# Designing a nanobody against an ArsR-family regulator

The target is an ArsR-family transcriptional regulator from Balneolales.

Target sequence: MAITKAKLFDTSRKRSAELMKALGHPARIAIIELLAERNTCICGDITEELPLAQSTVSQHLKALKNAGIIKGEVDGVRTCYCLNSDGIVELNDLLTPLVKNLKTATQEQCC

Starting nanobody: QVKLQESGGGLVQPGGSLRLSCASSVPLRSILEIGWYRQAPGKQRELVAGIVIGGETNYADSVKGRFTISRDDAKNTVFLQMNSLTTEDTAVYYCNALYLDGGFIGGYWGQGTQVTVSS

Computed backbone of the complex, before any changes:
Amino acid sequence: MAITKAKLFDTSRKRSAELMKALGHPARIAIIELLAERNTCICGDITEELPLAQSTVSQHLKALKNAGIIKGEVDGVRTCYCLNSDGIVELNDLLTPLVKNLKTATQEQCC
Amino acid sequence: QVKLQESGGGLVQPGGSLRLSCASSVPLRSILEIGWYRQAPGKQRELVAGIVIGGETNYADSVKGRFTISRDDAKNTVFLQMNSLTTEDTAVYYCNALYLDGGFIGGYWGQGTQVTVSS
């Protein structure tokens, strides 16, 4: 029995769903697009610049960080949020084949 | 430099309405978060309503259902429609924006506009 292969596929589906869930918000898409467009990080004292501890931007940054799409690093007294190259490579490796297979399958007639 | 200019404050009777405007010198799509805060005499400044990058809105519990925040990207302006006003809404209302400038977040405040709800 190929239990290792079945467990690997289950792990891959769970991780793909986790990444999709983290990206499944317009604000989070806008944040990563901004980071990519500017080819930079978001740096600053997030708690000082966000007037409330429960600011929506802080929550979105935390969700992206927890999923590994961005990483938080200390730069002196400031925190910087950057795109995480390992997370982006993982996203590409998991989702690109899925999308490719779905595109191929759409050519069949339903009936 | 980000510049924010509030307008639309004034005196209004209880139950009345006002619409505040916050004009931004930079495109709204480039702002991480922009919103309205208020400070009543003797109280701390508190969040009233905000819009984050991507369009999601949030509101303080005390104003839900009465206040509506909206944006007009073509005019670089954020609005706060305030309905069913009470004397508890009397405060200076400030616009605040978090803008990404050269990789660093800057917080910018307007000068404020007075809202007075009185009989």

The target's site spans helices (including Ala30, Leu34, Thr56 and Val57), strands (Cys41 to Asp45, and Arg78) and nearby loops. Numbering is sequential along each chain, with no antibody scheme.

All structures and outcomes here are computed, with a model's interface score judging each candidate in place of an experiment. Every candidate edits the incumbent, the best nanobody so far.

## Candidate 1

In the binder's CDR2, Val52 rests on target Thr56 and Val57, Glu56 hydrogen-bonds to target His25 and His60, and Asn58 to target Thr56. In CDR3, Ile105 meets target Ile42 and Cys43. What does Val52Leu + Glu56Thr + Asn58Thr + Ile105Leu do?

Result: The score is essentially unchanged, and the incumbent stays. Those CDR2 hydrogen bonds vanish while binder Leu105 keeps the old contacts, suggesting the bonds are dispensable or their loss is offset.

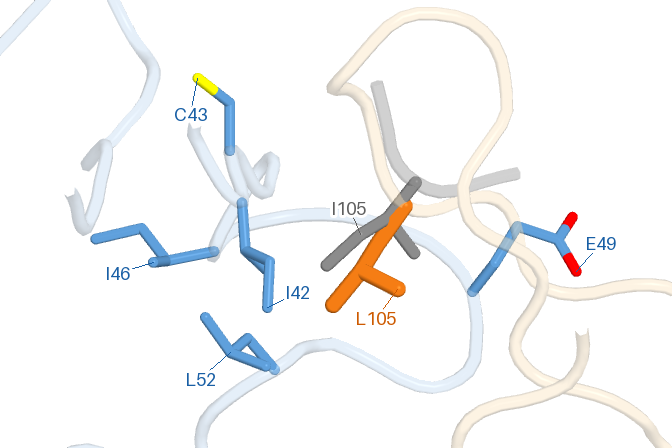
Ile105Leu beside target Ile42, Cys43 and Leu52, with the old side chain gray, the new one orange and target residues blue. Throughout, dashed lines are the polar contacts of just the one model drawn; some don't hold up in repeat predictions, and the text doesn't count them.

## Candidate 2

CDR2's Ile53 lies against a hydrophobic patch formed by target Ala30, Ile31 and Leu34. How does Ile53Tyr fare?

Result: It is a predicted loss, and the model cannot place the binder reliably. In this background, the larger ring may be hard to accommodate.

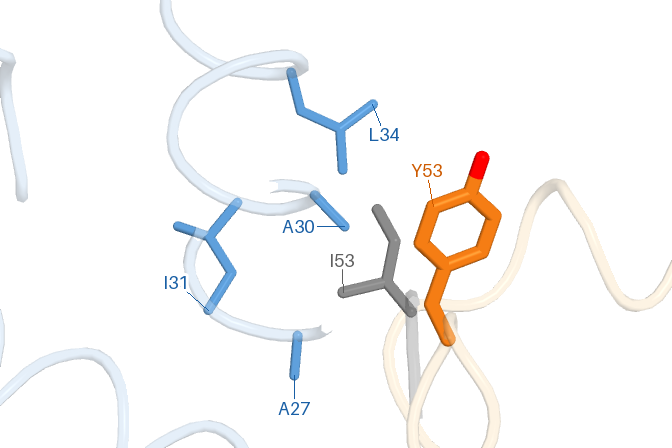
Ile53Tyr beside target Ala30, Ile31 and Leu34.

## Candidate 3

Binder Ile105 touches target Ile42 and hydrogen-bonds, backbone to backbone, with target Cys43. What happens when Ile105Val removes one carbon?

Result: The candidate is superior by the score and becomes the incumbent. Valine keeps the backbone bond and now packs against target Leu52, while binder Glu33 gains hydrogen bonds to target Thr56 and the Val57 backbone. The smaller side chain may let the nanobody settle more snugly.

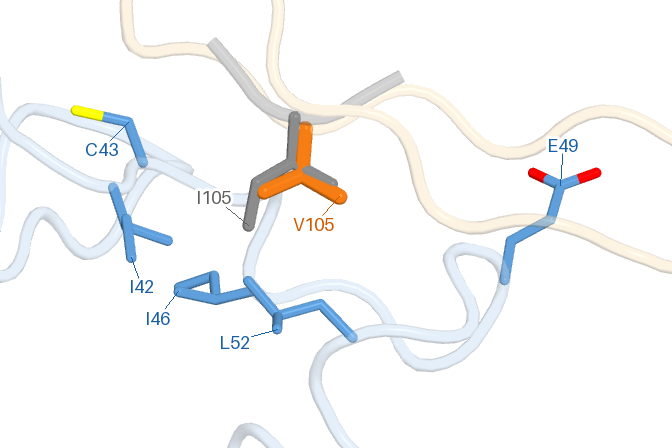
Ile105Val beside target Ile42, Cys43 and Leu52.

## Candidate 4

CDR3's Gly103 also pairs with the backbone of target Cys43. What comes of adding a side chain through Gly103Leu?

Result: The predicted effect is negative. Leucine keeps the pairing and reaches target Thr40 and Cys41, but binder Ile53 loses target Ile31 and Leu34. Bulk here may tilt CDR2 away from its patch.

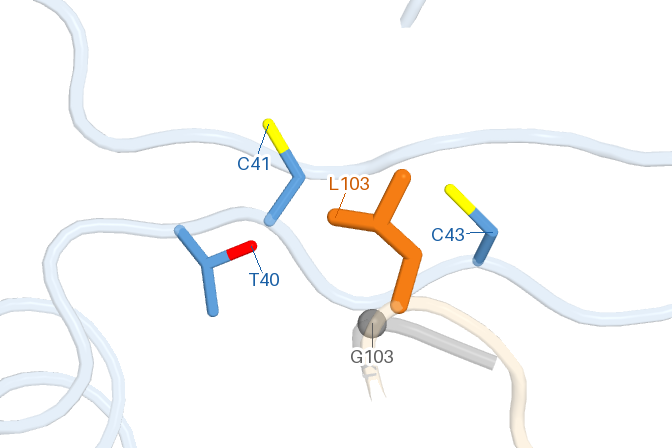
Gly103Leu beside target Thr40, Cys41 and Cys43.

## Candidate 5

In CDR1, Ser30 grazes target Arg38 and Leu32 rests on target Ile42. Binder Glu56 touches target His25, while CDR3's Leu100 covers target Leu34 and Ile42 and bonds through its backbone to target Arg38. What follows from Ser30Asn + Leu32Phe + Glu56Met + Leu100Tyr?

Result: A large predicted loss follows, with no dependable binding geometry. Two new aromatic rings may crowd target Ile42, though no single edit can be blamed.

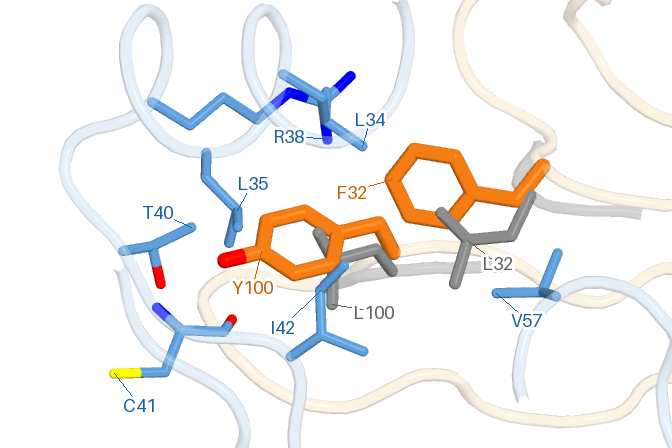
Leu100Tyr and Leu32Phe, laid onto the earlier design's pose, near target Leu34, Arg38 and Ile42.

## Candidate 6

Asn96, at the base of CDR3, has no lasting target contact. Does Asn96Gln matter?

Result: The predicted effect is neutral, so the edit is dropped. The longer amide finds no partner either, although binder Leu32 picks up target Val57.

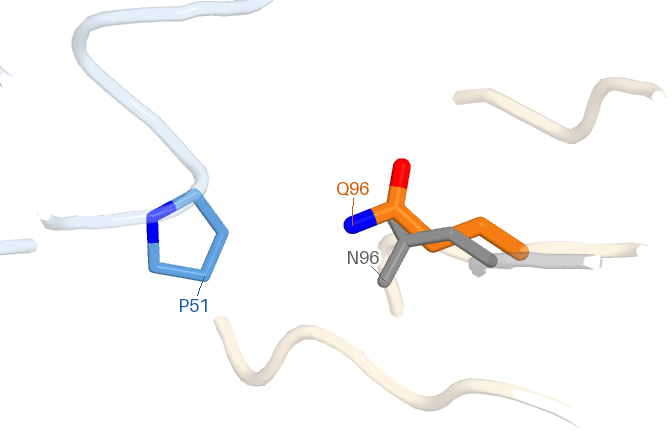
Asn96Gln near target Pro51.

## Candidate 7

Binder Ser30 only brushes target Arg38. What does Ser30Asn do alone?

Result: It ties with the incumbent, which stays. Asparagine hydrogen-bonds to target Arg38, and a little packing appears elsewhere. A bond at the rim may do little more than replace one to water.

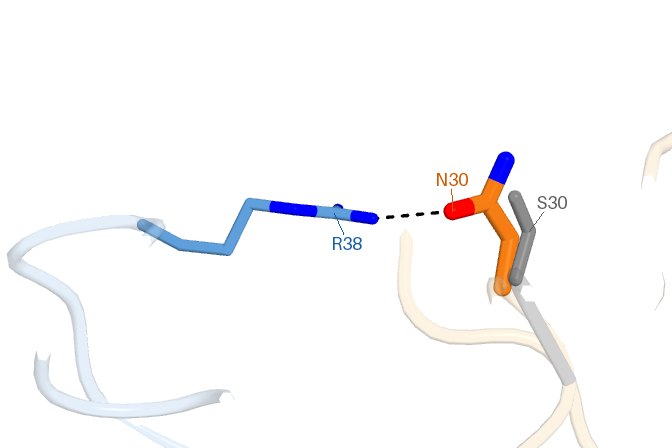
Ser30Asn beside target Arg38.

## Candidate 8

CDR3's Phe104 leans on target Cys43 and Arg78. How does Phe104Pro compare?

Result: It is far inferior by the score, and its placement is uncertain. Proline removes the aromatic surface and constrains the backbone, probably disturbing the flanking bonds to target Cys43.

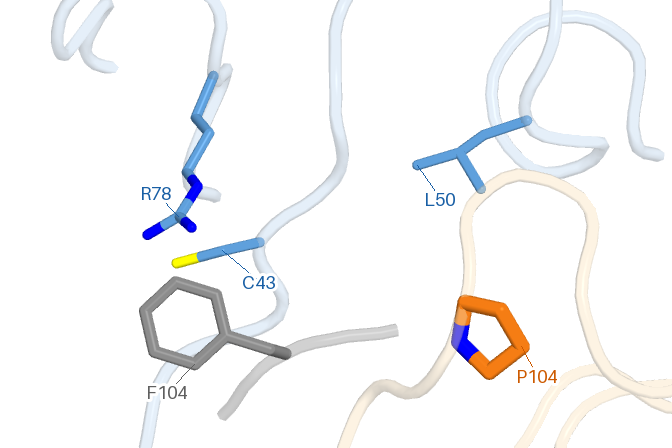
Phe104Pro, laid onto the earlier design's pose, near target Cys43 and Arg78.

## Candidate 9

Along CDR3, Gly102 skims target Thr40, Gly103 pairs with target Cys43, Phe104 contacts target Cys43 and Arg78, and Gly106 has no regular partner. What about Gly102Arg + Gly103Ala + Phe104Met + Gly106Ile?

Result: The set is predicted to boost binding, and all four edits carry forward. Contacts hardly change and do not explain the gain. Replacing three glycines might make the loop less floppy, but no edit earns individual credit.

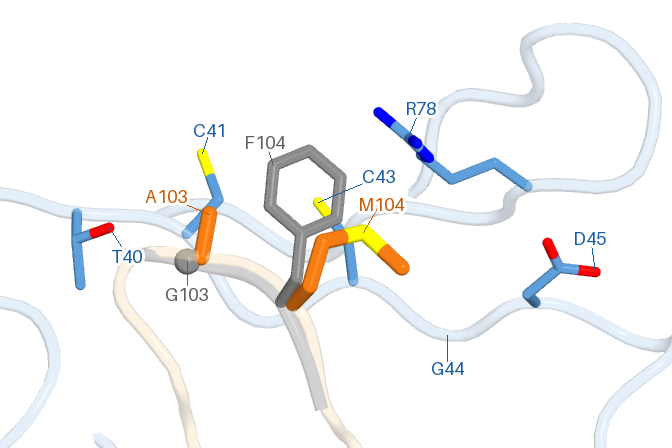
Gly103Ala and Phe104Met beside target Cys41, Cys43 and Arg78.

## Candidate 10

Binder Ser30 still grazes target Arg38. Binder Ala103 and Val105 pair with target Cys43, Met104 reaches target Cys43 and Arg78, and Val105 also touches target Leu52. Where does Ser30Thr + Ala103Gly + Met104Phe + Val105Leu lead?

Result: It is inferior by the score. Binder Leu105 contacts target Ile42 instead of Leu52, binder Leu32 loses target Ile42, and binder Glu33 loses a hydrogen bond to target Thr56. This resembles candidate 3 in reverse, making position 105 a plausible but unproven cause.

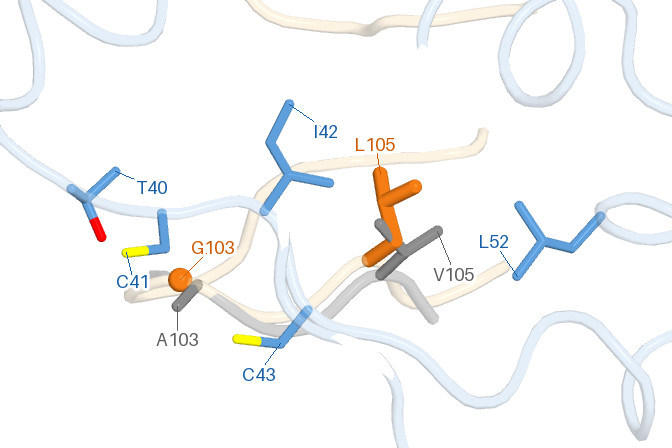
Val105Leu and Ala103Gly beside target Ile42, Cys43 and Leu52.

## Candidate 11

Binder Leu32 sits against target Ile42. What is the effect of Leu32Gln?

Result: It is predicted to diminish binding sharply, and no convincing complex emerges. Glutamine is similar in size but polar, so this spot probably needs a hydrophobic side chain.

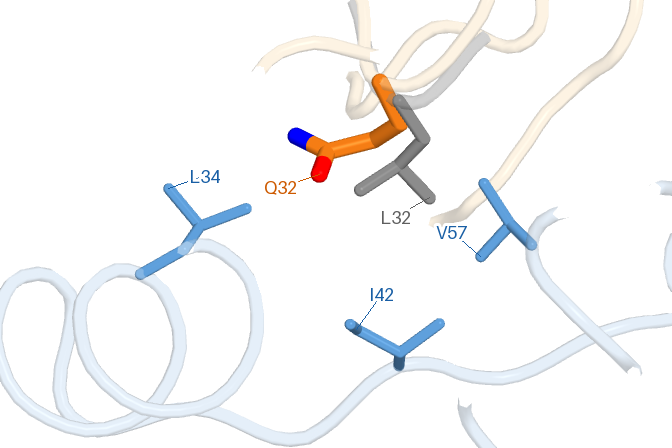
Leu32Gln, laid onto the earlier design's pose, near target Leu34, Ile42 and Val57.

## Candidate 12

Binder Ile53 still covers target Ala30, Ile31 and Leu34. How does Ile53Tyr behave on the present incumbent?

Result: This time the score is about level, and isoleucine stays. Tyrosine contacts target Ala30 and Leu34, and its CDR2 neighbours reach target Pro26 and Ala27, while binder Leu100 loses target Leu34 and Arg38. These shifts may cancel. An edit's outcome can depend on its background.

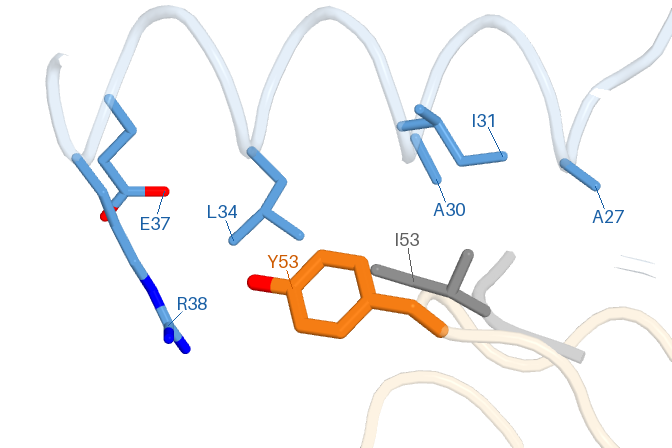
Ile53Tyr beside target Ala27, Ala30 and Leu34.

## Candidate 13

CDR1's Arg29 has no stable target contact. Binder Asn58 lightly touches target Thr56, as binder Leu98 does target Leu50 and Ser55, and binder Gly107 target Glu48. What does Arg29Glu + Asn58His + Leu98Val + Gly107Val bring?

Result: The predicted effect is strongly negative. Binder His58 packs against target Thr56, and binder Val107 against target Pro51. Binder Glu33 trades its contacts with target Thr56 for a bond to target Ser55. Histidine may displace the glutamate, though the other edits could contribute.

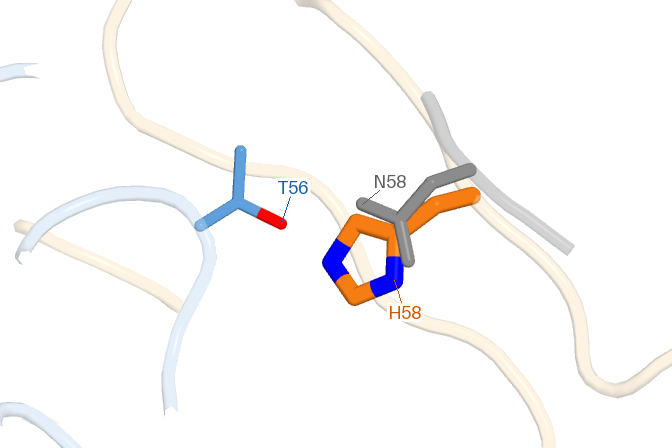
Asn58His beside target Thr56.

## Candidate 14

Binder Ala103 shares a backbone hydrogen bond with target Cys43. What if Ala103Gly alone removes its methyl group?

Result: There is no clear predicted change, and alanine stays. Glycine keeps the pairing and adds a backbone bond to target Thr40, so the methyl seems unnecessary.

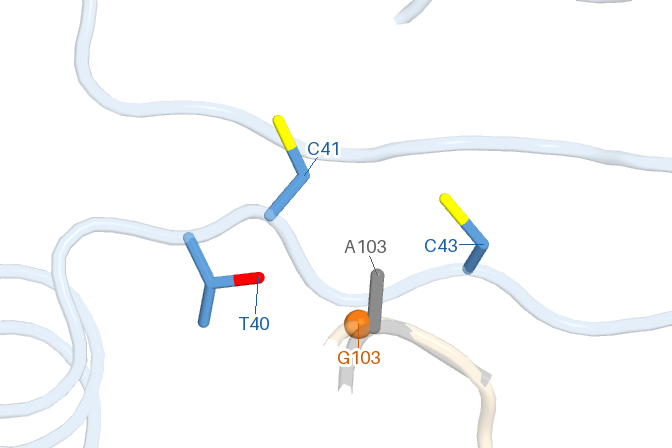
Ala103Gly beside target Thr40, Cys41 and Cys43.

## Candidate 15

At the same binder position, paired with target Cys43, how does the branched side chain of Ala103Thr fare?

Result: It is comparable by the score and is not adopted. Threonine preserves the pairing and touches target Cys41, while binder Met104 adds target Gly44. The backbone appears to do the work here, provided the side chain is small.

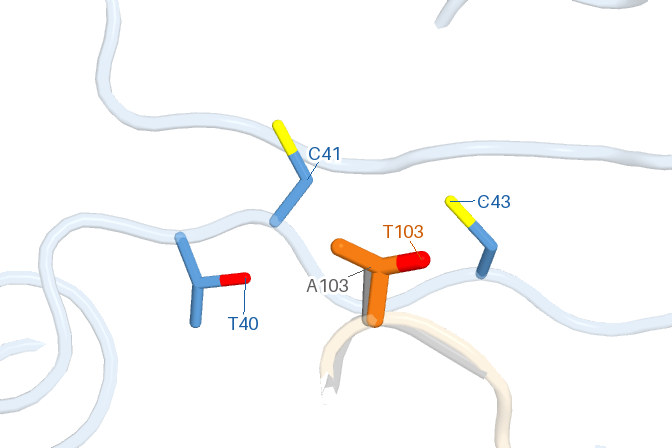
Ala103Thr beside target Thr40, Cys41 and Cys43.

## Candidate 16

Binder Val52 contacts target Thr56 and Val57, and binder Glu56 target His25 and His60. In CDR3, Leu98 skims target Leu50 and Ser55, and Ala103 pairs with target Cys43. What happens with Val52Leu + Glu56Tyr + Leu98Arg + Ala103Thr?

Result: The predicted loss is large, and the model settles on no trustworthy arrangement. Ala103Thr is tolerated alone, so added CDR2 bulk or a charge near target Leu50 is a likelier cause.

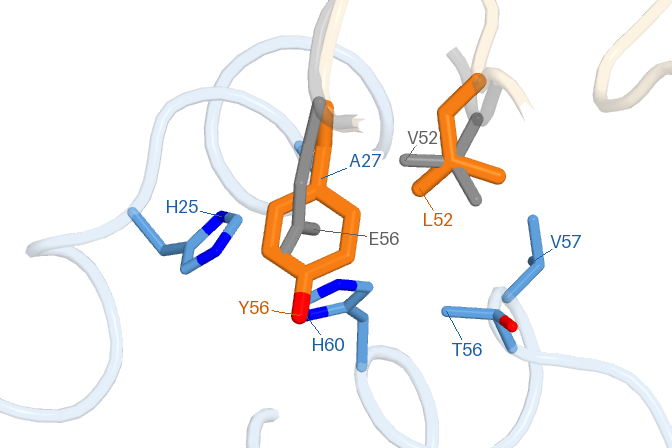
Val52Leu and Glu56Tyr, laid onto the earlier design's pose, near target His25, Thr56 and His60.

## Candidate 17

Binder Asn96 now makes glancing contact with target Leu50. What does shortening it through Asn96Ser do?

Result: It gives a predicted gain and becomes the incumbent. Serine also only grazes target Leu50, but binder Leu98 now packs against that leucine while binder Tyr37 lets go. The benefit is probably indirect, with the smaller residue letting its neighbours repack.

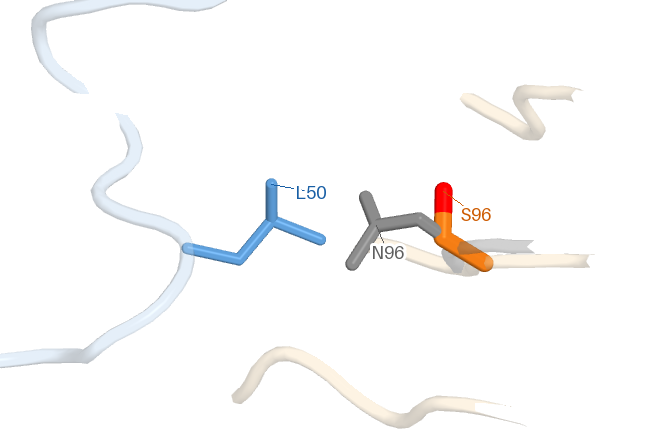
Asn96Ser near target Leu50.

## What the target wants

Candidate 17 is the overall best, carrying Asn96Ser + Gly102Arg + Gly103Ala + Phe104Met + Ile105Val + Gly106Ile. It is far superior to the start by the score, and its interface is predicted with moderate confidence.

Final sequence: QVKLQESGGGLVQPGGSLRLSCASSVPLRSILEIGWYRQAPGKQRELVAGIVIGGETNYADSVKGRFTISRDDAKNTVFLQMNSLTTEDTAVYYCSALYLDRAMVIGYWGQGTQVTVSS

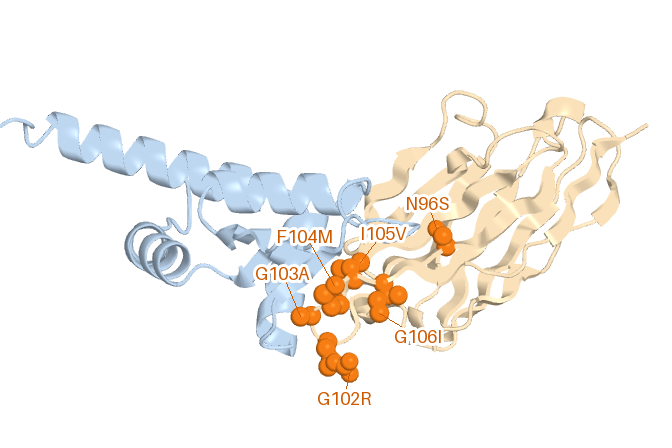
The final complex, with the target pale blue, the binder pale orange and side chains that differ from the start as orange spheres.

The predictions favor a CDR3 whose backbone pairs with target Cys43 through positions 103 and 105. That stretch suits a small residue at 103, methionine or phenylalanine at 104 against target Cys43 and Arg78, and valine at 105 against target Leu52.

Around it, they favor aliphatic packing: binder Leu32 on target Ile42 and Val57, binder Leu100 on target Leu34 and Ile42, and binder Ile53 on target Ala30 and Leu34. With serine at 96, binder Leu98 and framework Trp109 cover target Leu50. Binder Glu33 supplies hydrogen bonds to target Thr56 and Val57, while the bond from binder Glu56 to target His60 appears less essential.

The predictions argue against polar glutamine at binder position 32, bulky leucine at 103 and proline at 104. More tentatively, they disfavor combinations that crowd target Ile42 or pull binder Glu33 away from target Thr56.